# Minibinder swaps against glutaredoxin-dependent peroxiredoxin

Target, glutaredoxin-dependent peroxiredoxin: MPIKVGDALPDVKVFEGTPGGEVKLRDLFAGKKGVIVAVPGAFTPGCSKTHLPGYVQNFDKFKAAGADIVACLATNDPFVMSAWGEAQGATGKVRMLSDMNAEATKAFDLGMDAMGLTRAQRYSMVIQDNVVKALNLQANPGEMTCSLADPTLEQVAKL

Starting binder: GELKKYFEKKLKELKKRYEKYKDEDREDLEEFRKYIEVLIKYADKFNLYEAKKRMEKLLERIKQ

Folding the sequences together gives this model.
Amino acid sequence: MPIKVGDALPDVKVFEGTPGGEVKLRDLFAGKKGVIVAVPGAFTPGCSKTHLPGYVQNFDKFKAAGADIVACLATNDPFVMSAWGEAQGATGKVRMLSDMNAEATKAFDLGMDAMGLTRAQRYSMVIQDNVVKALNLQANPGEMTCSLADPTLEQVAKL
Amino acid sequence: GELKKYFEKKLKELKKRYEKYKDEDREDLEEFRKYIEVLIKYADKFNLYEAKKRMEKLLERIKQ
């Protein structure tokens, strides 16, 4: 079953920076308010032109609304995620998390098969103290509406 | 050691994907091209010459 509002984050690991840079999602969001924006792939047109830039541009607004963490998740490897984050101006703002083993994506049950890979669907998720408070899953992974920064920011601000 | 094995595994995965999708949309090949370029940069940074060389060869095939 897909993860839903009210669920606890599963005990899964992702990677940041390098393949040795393990980050457990529950440790990351323990006692914290934050956002995961998930994209089907780093360096793809929609993700690079529209989806991720909105979170980078609104990072200060997310912080002002009480977000401790704004993170981007994709199943690309950690080197690709880091390089993409640098290209997007995310360094020091949006955490670029690699779900390269699809562990988080599979545990969330928010994946899809594309080009021979398990990829994350397109969504945003608001989290408080490891509990899912909002989930904005795109009905079509090519569409960018409910999971954009502005609607997600409104949800963060209400917590 | 572990970085060398990581890049060998990644290269194997990329070659398999390329062979599956080489006759498909050019936009999909652009994504593969970009991923390989990033991994070449890191292989170079880590002095992994064999991995770098093999990725450069794959990149050349994609550009043709």

All structures and binding effects here are predicted from modelled interfaces, not measured.

Round 1. The starting binder is the first baseline, and takes R17->I and F46->W. R17, in helix 1, lies near the target's like-charged R119, while F46, in helix 2, rests on target F79. On a quick pass, the pair seems to hurt predicted binding. I17 only grazes target M115, W46 stays on F79, and binder E27 gains a salt bridge to target K49. Any relief of charge repulsion is apparently outweighed, though either swap could be responsible.

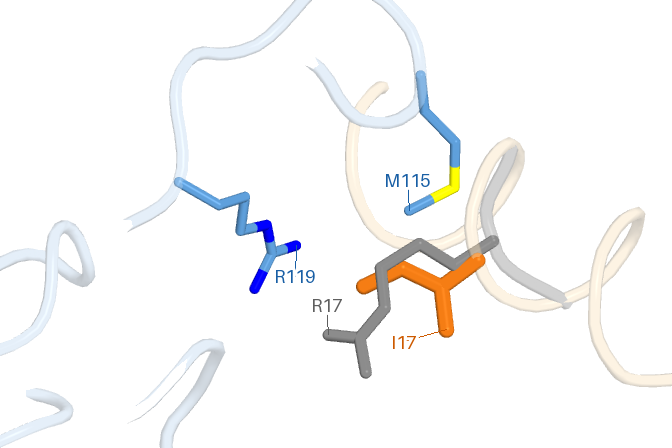
R17->I near target M115 and R119, with the old binder laid onto the new pose, the old side chain gray, the new one orange and target residues blue. The close-ups each come from a single predicted structure, whose polar contacts are dashed; only those that persist from model to model count as bonds in the text.

Round 2. K41->F and Y42->Q change neighbours in helix 2, where K41 brushes target E86 and Y42 lies against target F79. The variant shows greatly reduced predicted binding and is dropped. It cannot be placed reliably on the target, so its contacts are unknown. Losing the ring beside F79 is one plausible cause.

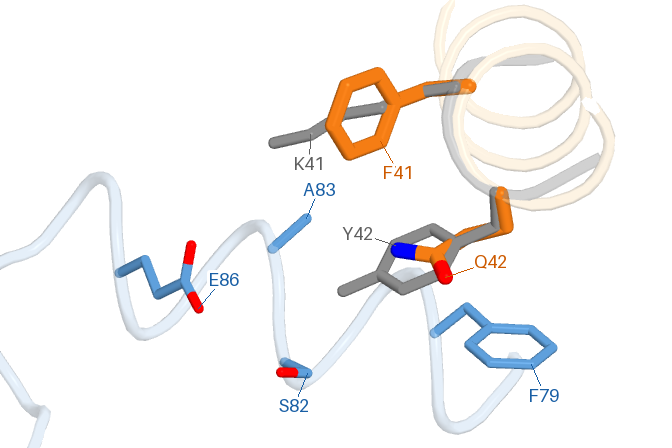
Y42->Q and K41->F with target F79, S82, A83 and E86.

Round 3. Y35->I replaces a helix 2 tyrosine that touches target F43 and V80. Predicted binding moves sharply upward, and this becomes the baseline. I35 keeps V80 and gives up F43, while binder L39 now reaches V80 too. The smaller, branched side chain probably lets the helix settle more snugly on this hydrophobic patch.

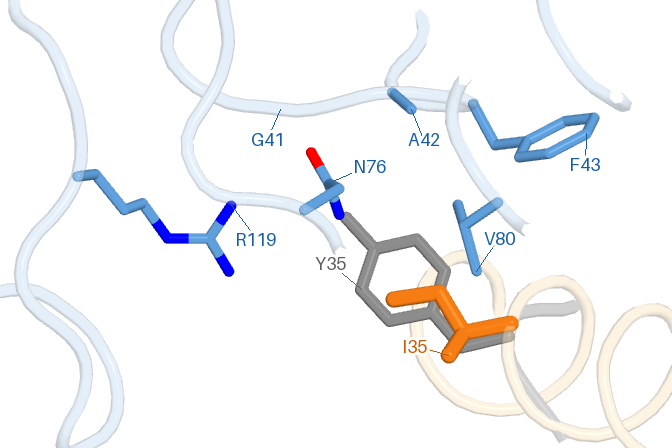
Y35->I with target F43, V80 and nearby residues.

Round 4. Y42->F removes the hydroxyl from a ring resting on target F79. With it in place, the binder is predicted to roughly match the baseline, so Y42 stays. F42 makes the same contact, suggesting that the hydroxyl adds little.

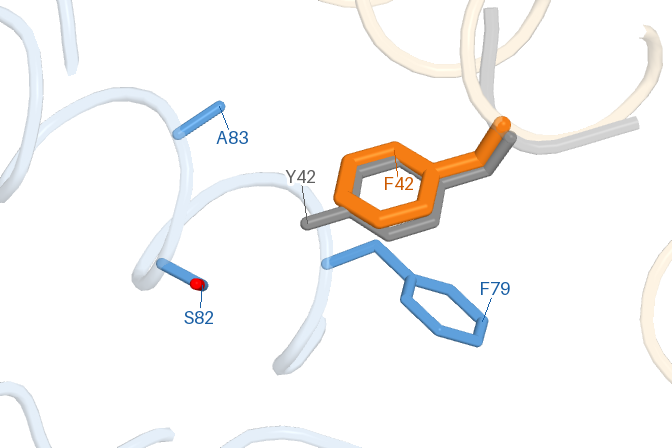
Y42->F with target F79, S82 and A83.

Round 5. K34->M replaces a helix 2 lysine lying against target F43. Scoring suggests essentially unchanged predicted binding, and the swap is not kept. M34 also meets F43, so the lysine's carbon chain may already supply the nonpolar surface this ring needs.

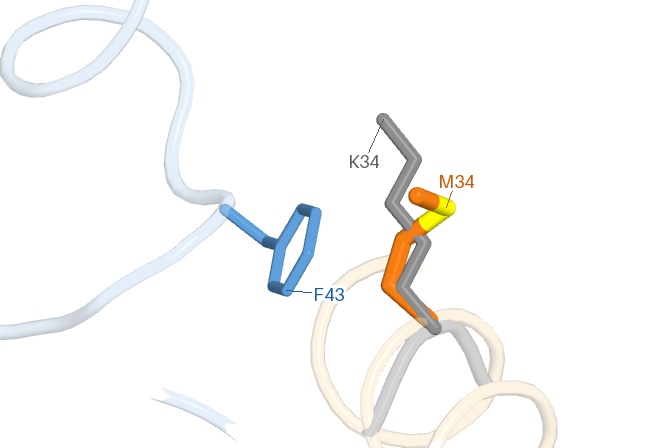
K34->M with target F43.

Round 6. Y21->Q comes with L39->I. In helix 1, Y21 touches target M115 and G116 and hydrogen-bonds to the G116 backbone; in helix 2, L39 sits against target F79 and V80. At a quick look, the pair seems to hurt predicted binding badly, and the baseline stands. Q21 retains only M115, and I39 merely skims target D77, F79 and V80. Packing appears to loosen at both sites, perhaps because glutamine lacks the ring and isoleucine branches closer to the backbone.

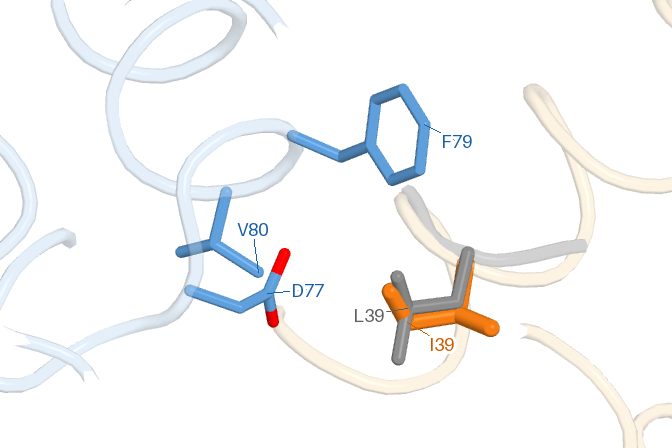
L39->I with target D77, F79 and V80.

Round 7. F7->W enlarges a helix 1 ring that contacts target F79. The variant shows about the same predicted binding and is set aside. W7 still meets F79, while binder L39 loses target V80. There seems to be room for a larger aromatic, but no net benefit.

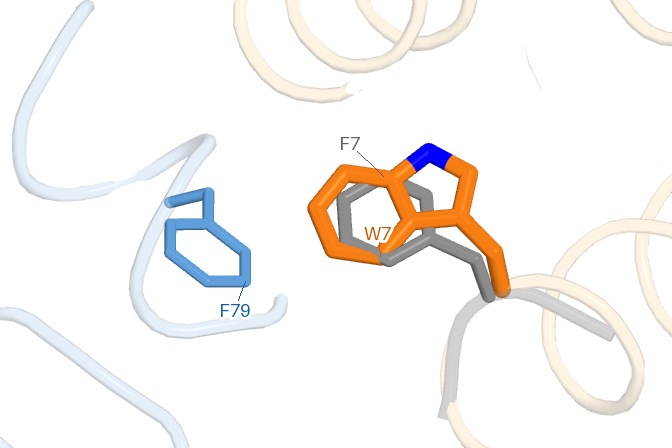
F7->W with target F79.

Round 8. Y21->F alters the tyrosine that touches target M115 and hydrogen-bonds to the backbone of target G116. Predicted binding moves in neither direction, so Y21 stays. F21 keeps M115 without the bond, while binder R17 gains G116 and binder E31 gains M115. The bond looks dispensable or easily offset, so its loss alone is unlikely to explain round 6.

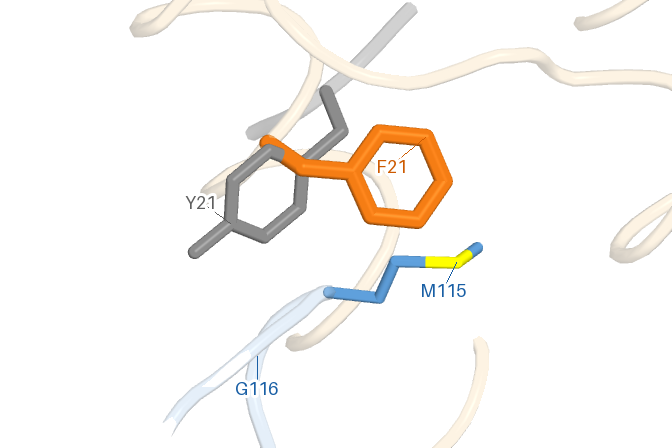
Y21->F with target M115 and G116.

Round 9. F7->L and F46->A replace a ring on each helix, both touching target F79. With these in place, the binder is predicted to fall far below the baseline. Neither new residue holds a lasting contact. Binder Y6, V38 and L39 also lose target P19, V80 and F79, respectively. Binder K10 gains a salt bridge to target D77, and Y42 gains target A83 and a hydrogen bond to the F79 backbone. These apparently cannot replace the packing around F79, though the cost of each swap is unresolved.

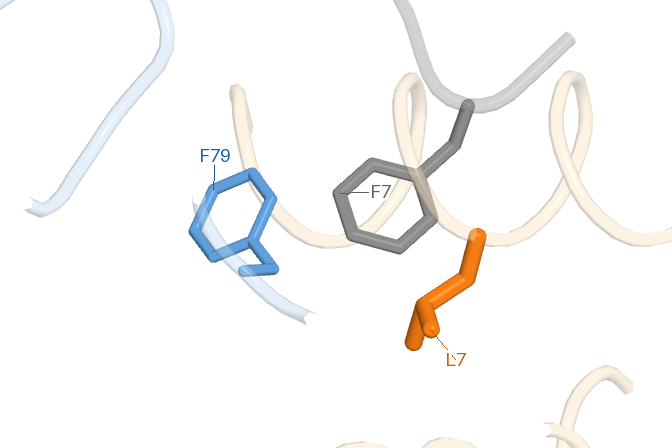
F7->L with target F79.

Round 10. K20->M in helix 1 and E24->M in the following loop replace charged residues with no stable target contact. Scoring suggests better predicted binding, and both enter the baseline. M20 settles against target M115 and M24 grazes it, while binder Y21 and D28 lose their contacts with it. Flexible, nonpolar side chains plausibly suit the target methionine better, although neither swap is tested alone.

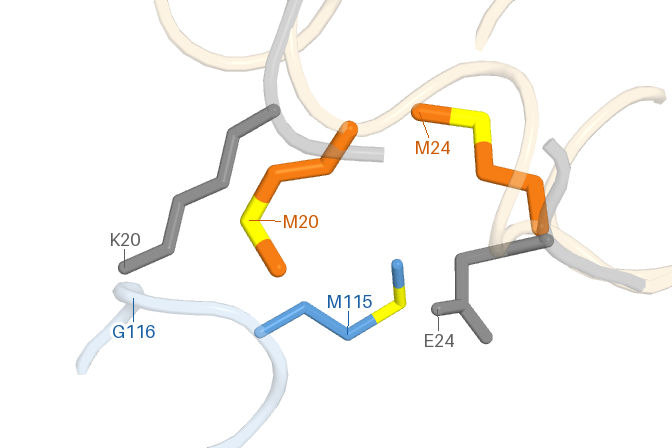
K20->M and E24->M with target M115 and G116.

Round 11. E27->D shortens a helix 2 acid that leans on target P45. On a quick pass, it seems neutral for predicted binding and is not kept. D27 retains both the charge and the P45 contact, so the extra length appears unimportant.

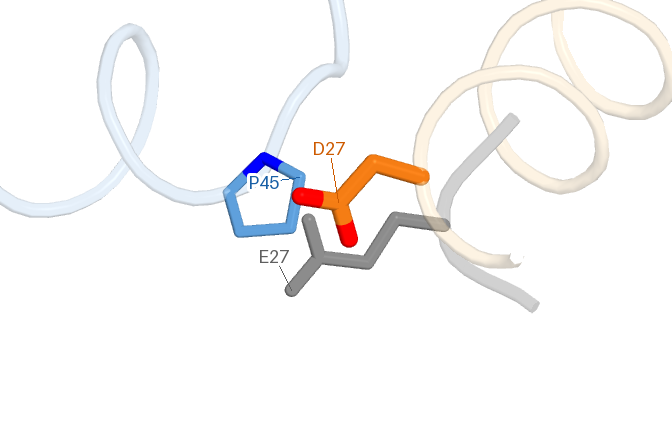
E27->D with target P45.

Round 12. E31->Q neutralizes a helix 2 residue that touches target T44 and forms a salt bridge with target R119. The variant shows little change in predicted binding, and E31 stays. Q31 keeps T44, adds target F43, and hydrogen-bonds to R119 and the backbone of target A42. These contacts may compensate for the lost charge pairing.

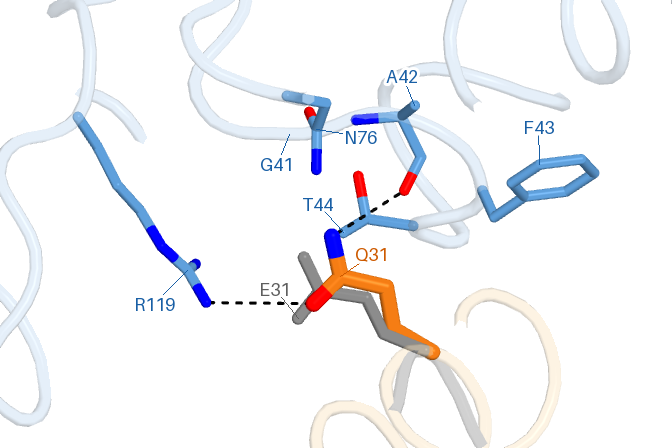
E31->Q with target A42, F43, T44, R119 and nearby residues.

Round 13. Y6->H and K10->M both sit in helix 1. Y6 touches target P19, F79 and M100 and hydrogen-bonds to target D77, which K10 also contacts. The direction for predicted binding is downward, and the pair is dropped. H6 and M10 keep those contacts; binder L3 gains F79 as L39 loses it, and binder K9 hydrogen-bonds to target N101. The contacts do not clearly explain the decline, though a smaller ring or the loss of positive charge beside D77 could contribute.

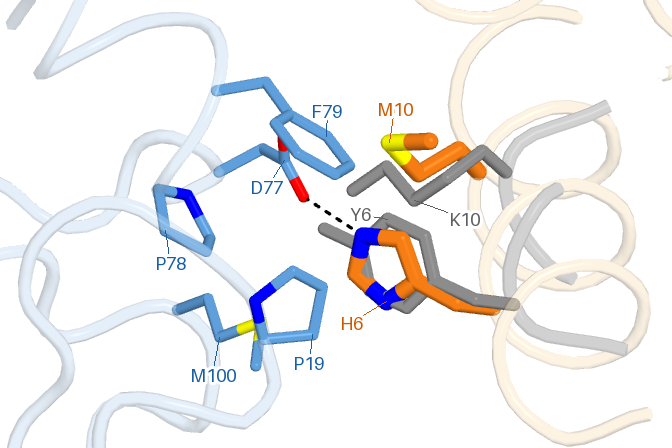
Y6->H and K10->M with target P19, D77, P78, F79 and M100.

Round 14. L39->F and Y42->I change helix 2, where both old residues touch target F79 and L39 also touches target V80. With the pair in place, the binder is expected to underperform the baseline, which stands. F39 keeps V80 but trades F79 for target D77, while I42 stays on F79. Binder L3 and V38 gain F79, Y6 packs against D77, and F46 loses F79. The rearranged cluster probably fits F79 less well, through either swap or both.

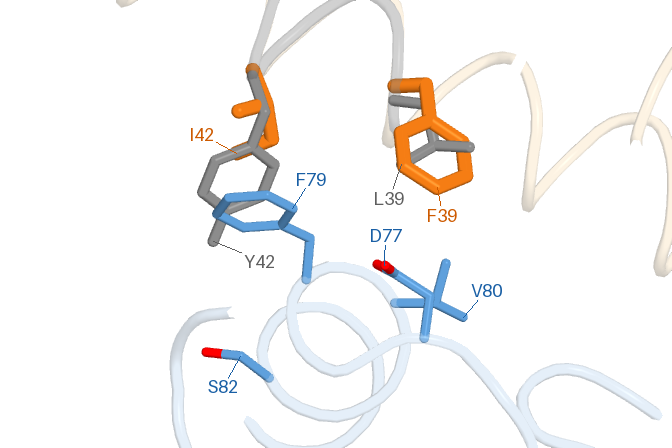
L39->F and Y42->I with target D77, F79, V80 and S82.

Round 15. K9->R and K34->Q replace a helix 1 lysine that brushes target N101 and the helix 2 lysine on target F43. Scoring suggests about the same predicted binding, so neither is kept. R9 finds no regular partner, Q34 holds F43, and binder M24 sits more firmly on target M115. As in round 5, position 34 seems not to need its charge.

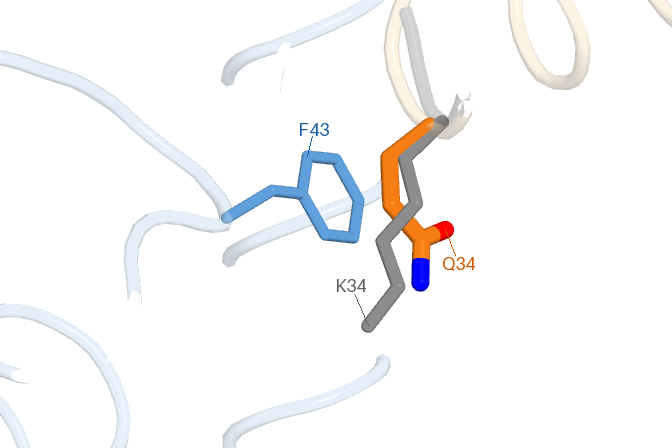
K34->Q with target F43.

Round 16. Y42->F returns on the methionine-bearing baseline, where Y42 still rests on target F79. A quick pass again predicts a neutral effect, and the tyrosine stays. F42 preserves the contact, supporting the idea that the ring does the work.

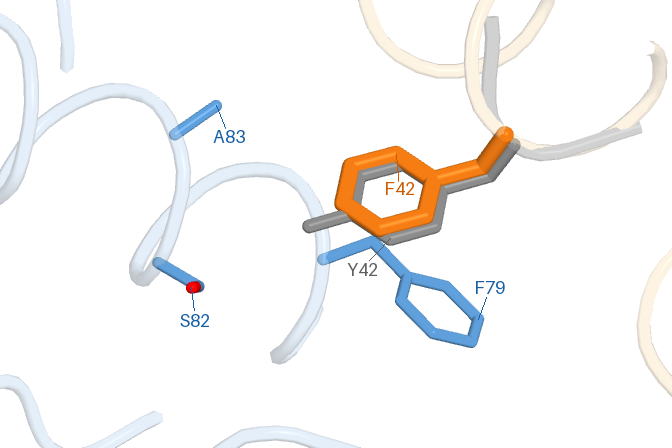
Y42->F with target F79, S82 and A83.

The best design carries Y35->I, K20->M and E24->M. Its interface is confidently modelled, and it is predicted to bind far better than the start.

Final binder: GELKKYFEKKLKELKKRYEMYKDMDREDLEEFRKIIEVLIKYADKFNLYEAKKRMEKLLERIKQ

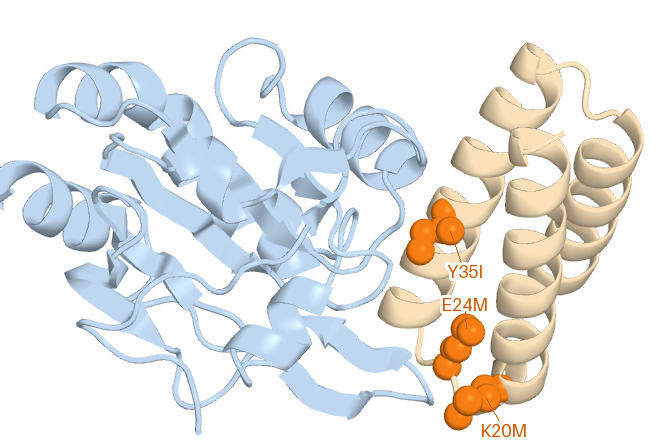
The whole final complex, with the target pale blue, the binder pale orange and side chains that differ from the start as orange spheres.

The predictions favor a binder that surrounds target F79 with aromatic residues at positions 6, 7, 42 and 46, plus leucine at 39. Tryptophan is tolerated at 7 and phenylalanine at 42. Against target V80, they favor compact aliphatic side chains: isoleucine in place of tyrosine at 35, alongside V38 and L39. Near target M115, they favor the methionine pair at 20 and 24 over the original charged residues.

The edges are more permissive. Binder position 31 can meet target R119 with an acid or an amide, 27 accepts either acid, and 34 can cover target F43 with lysine, methionine or glutamine.

The predictions mainly disfavor stripping rings from around F79 or reshaping binder L39. They also disfavor R17->I with F46->W, and Y6->H with K10->M. All these cautions come from paired swaps, so none is pinned on a single residue.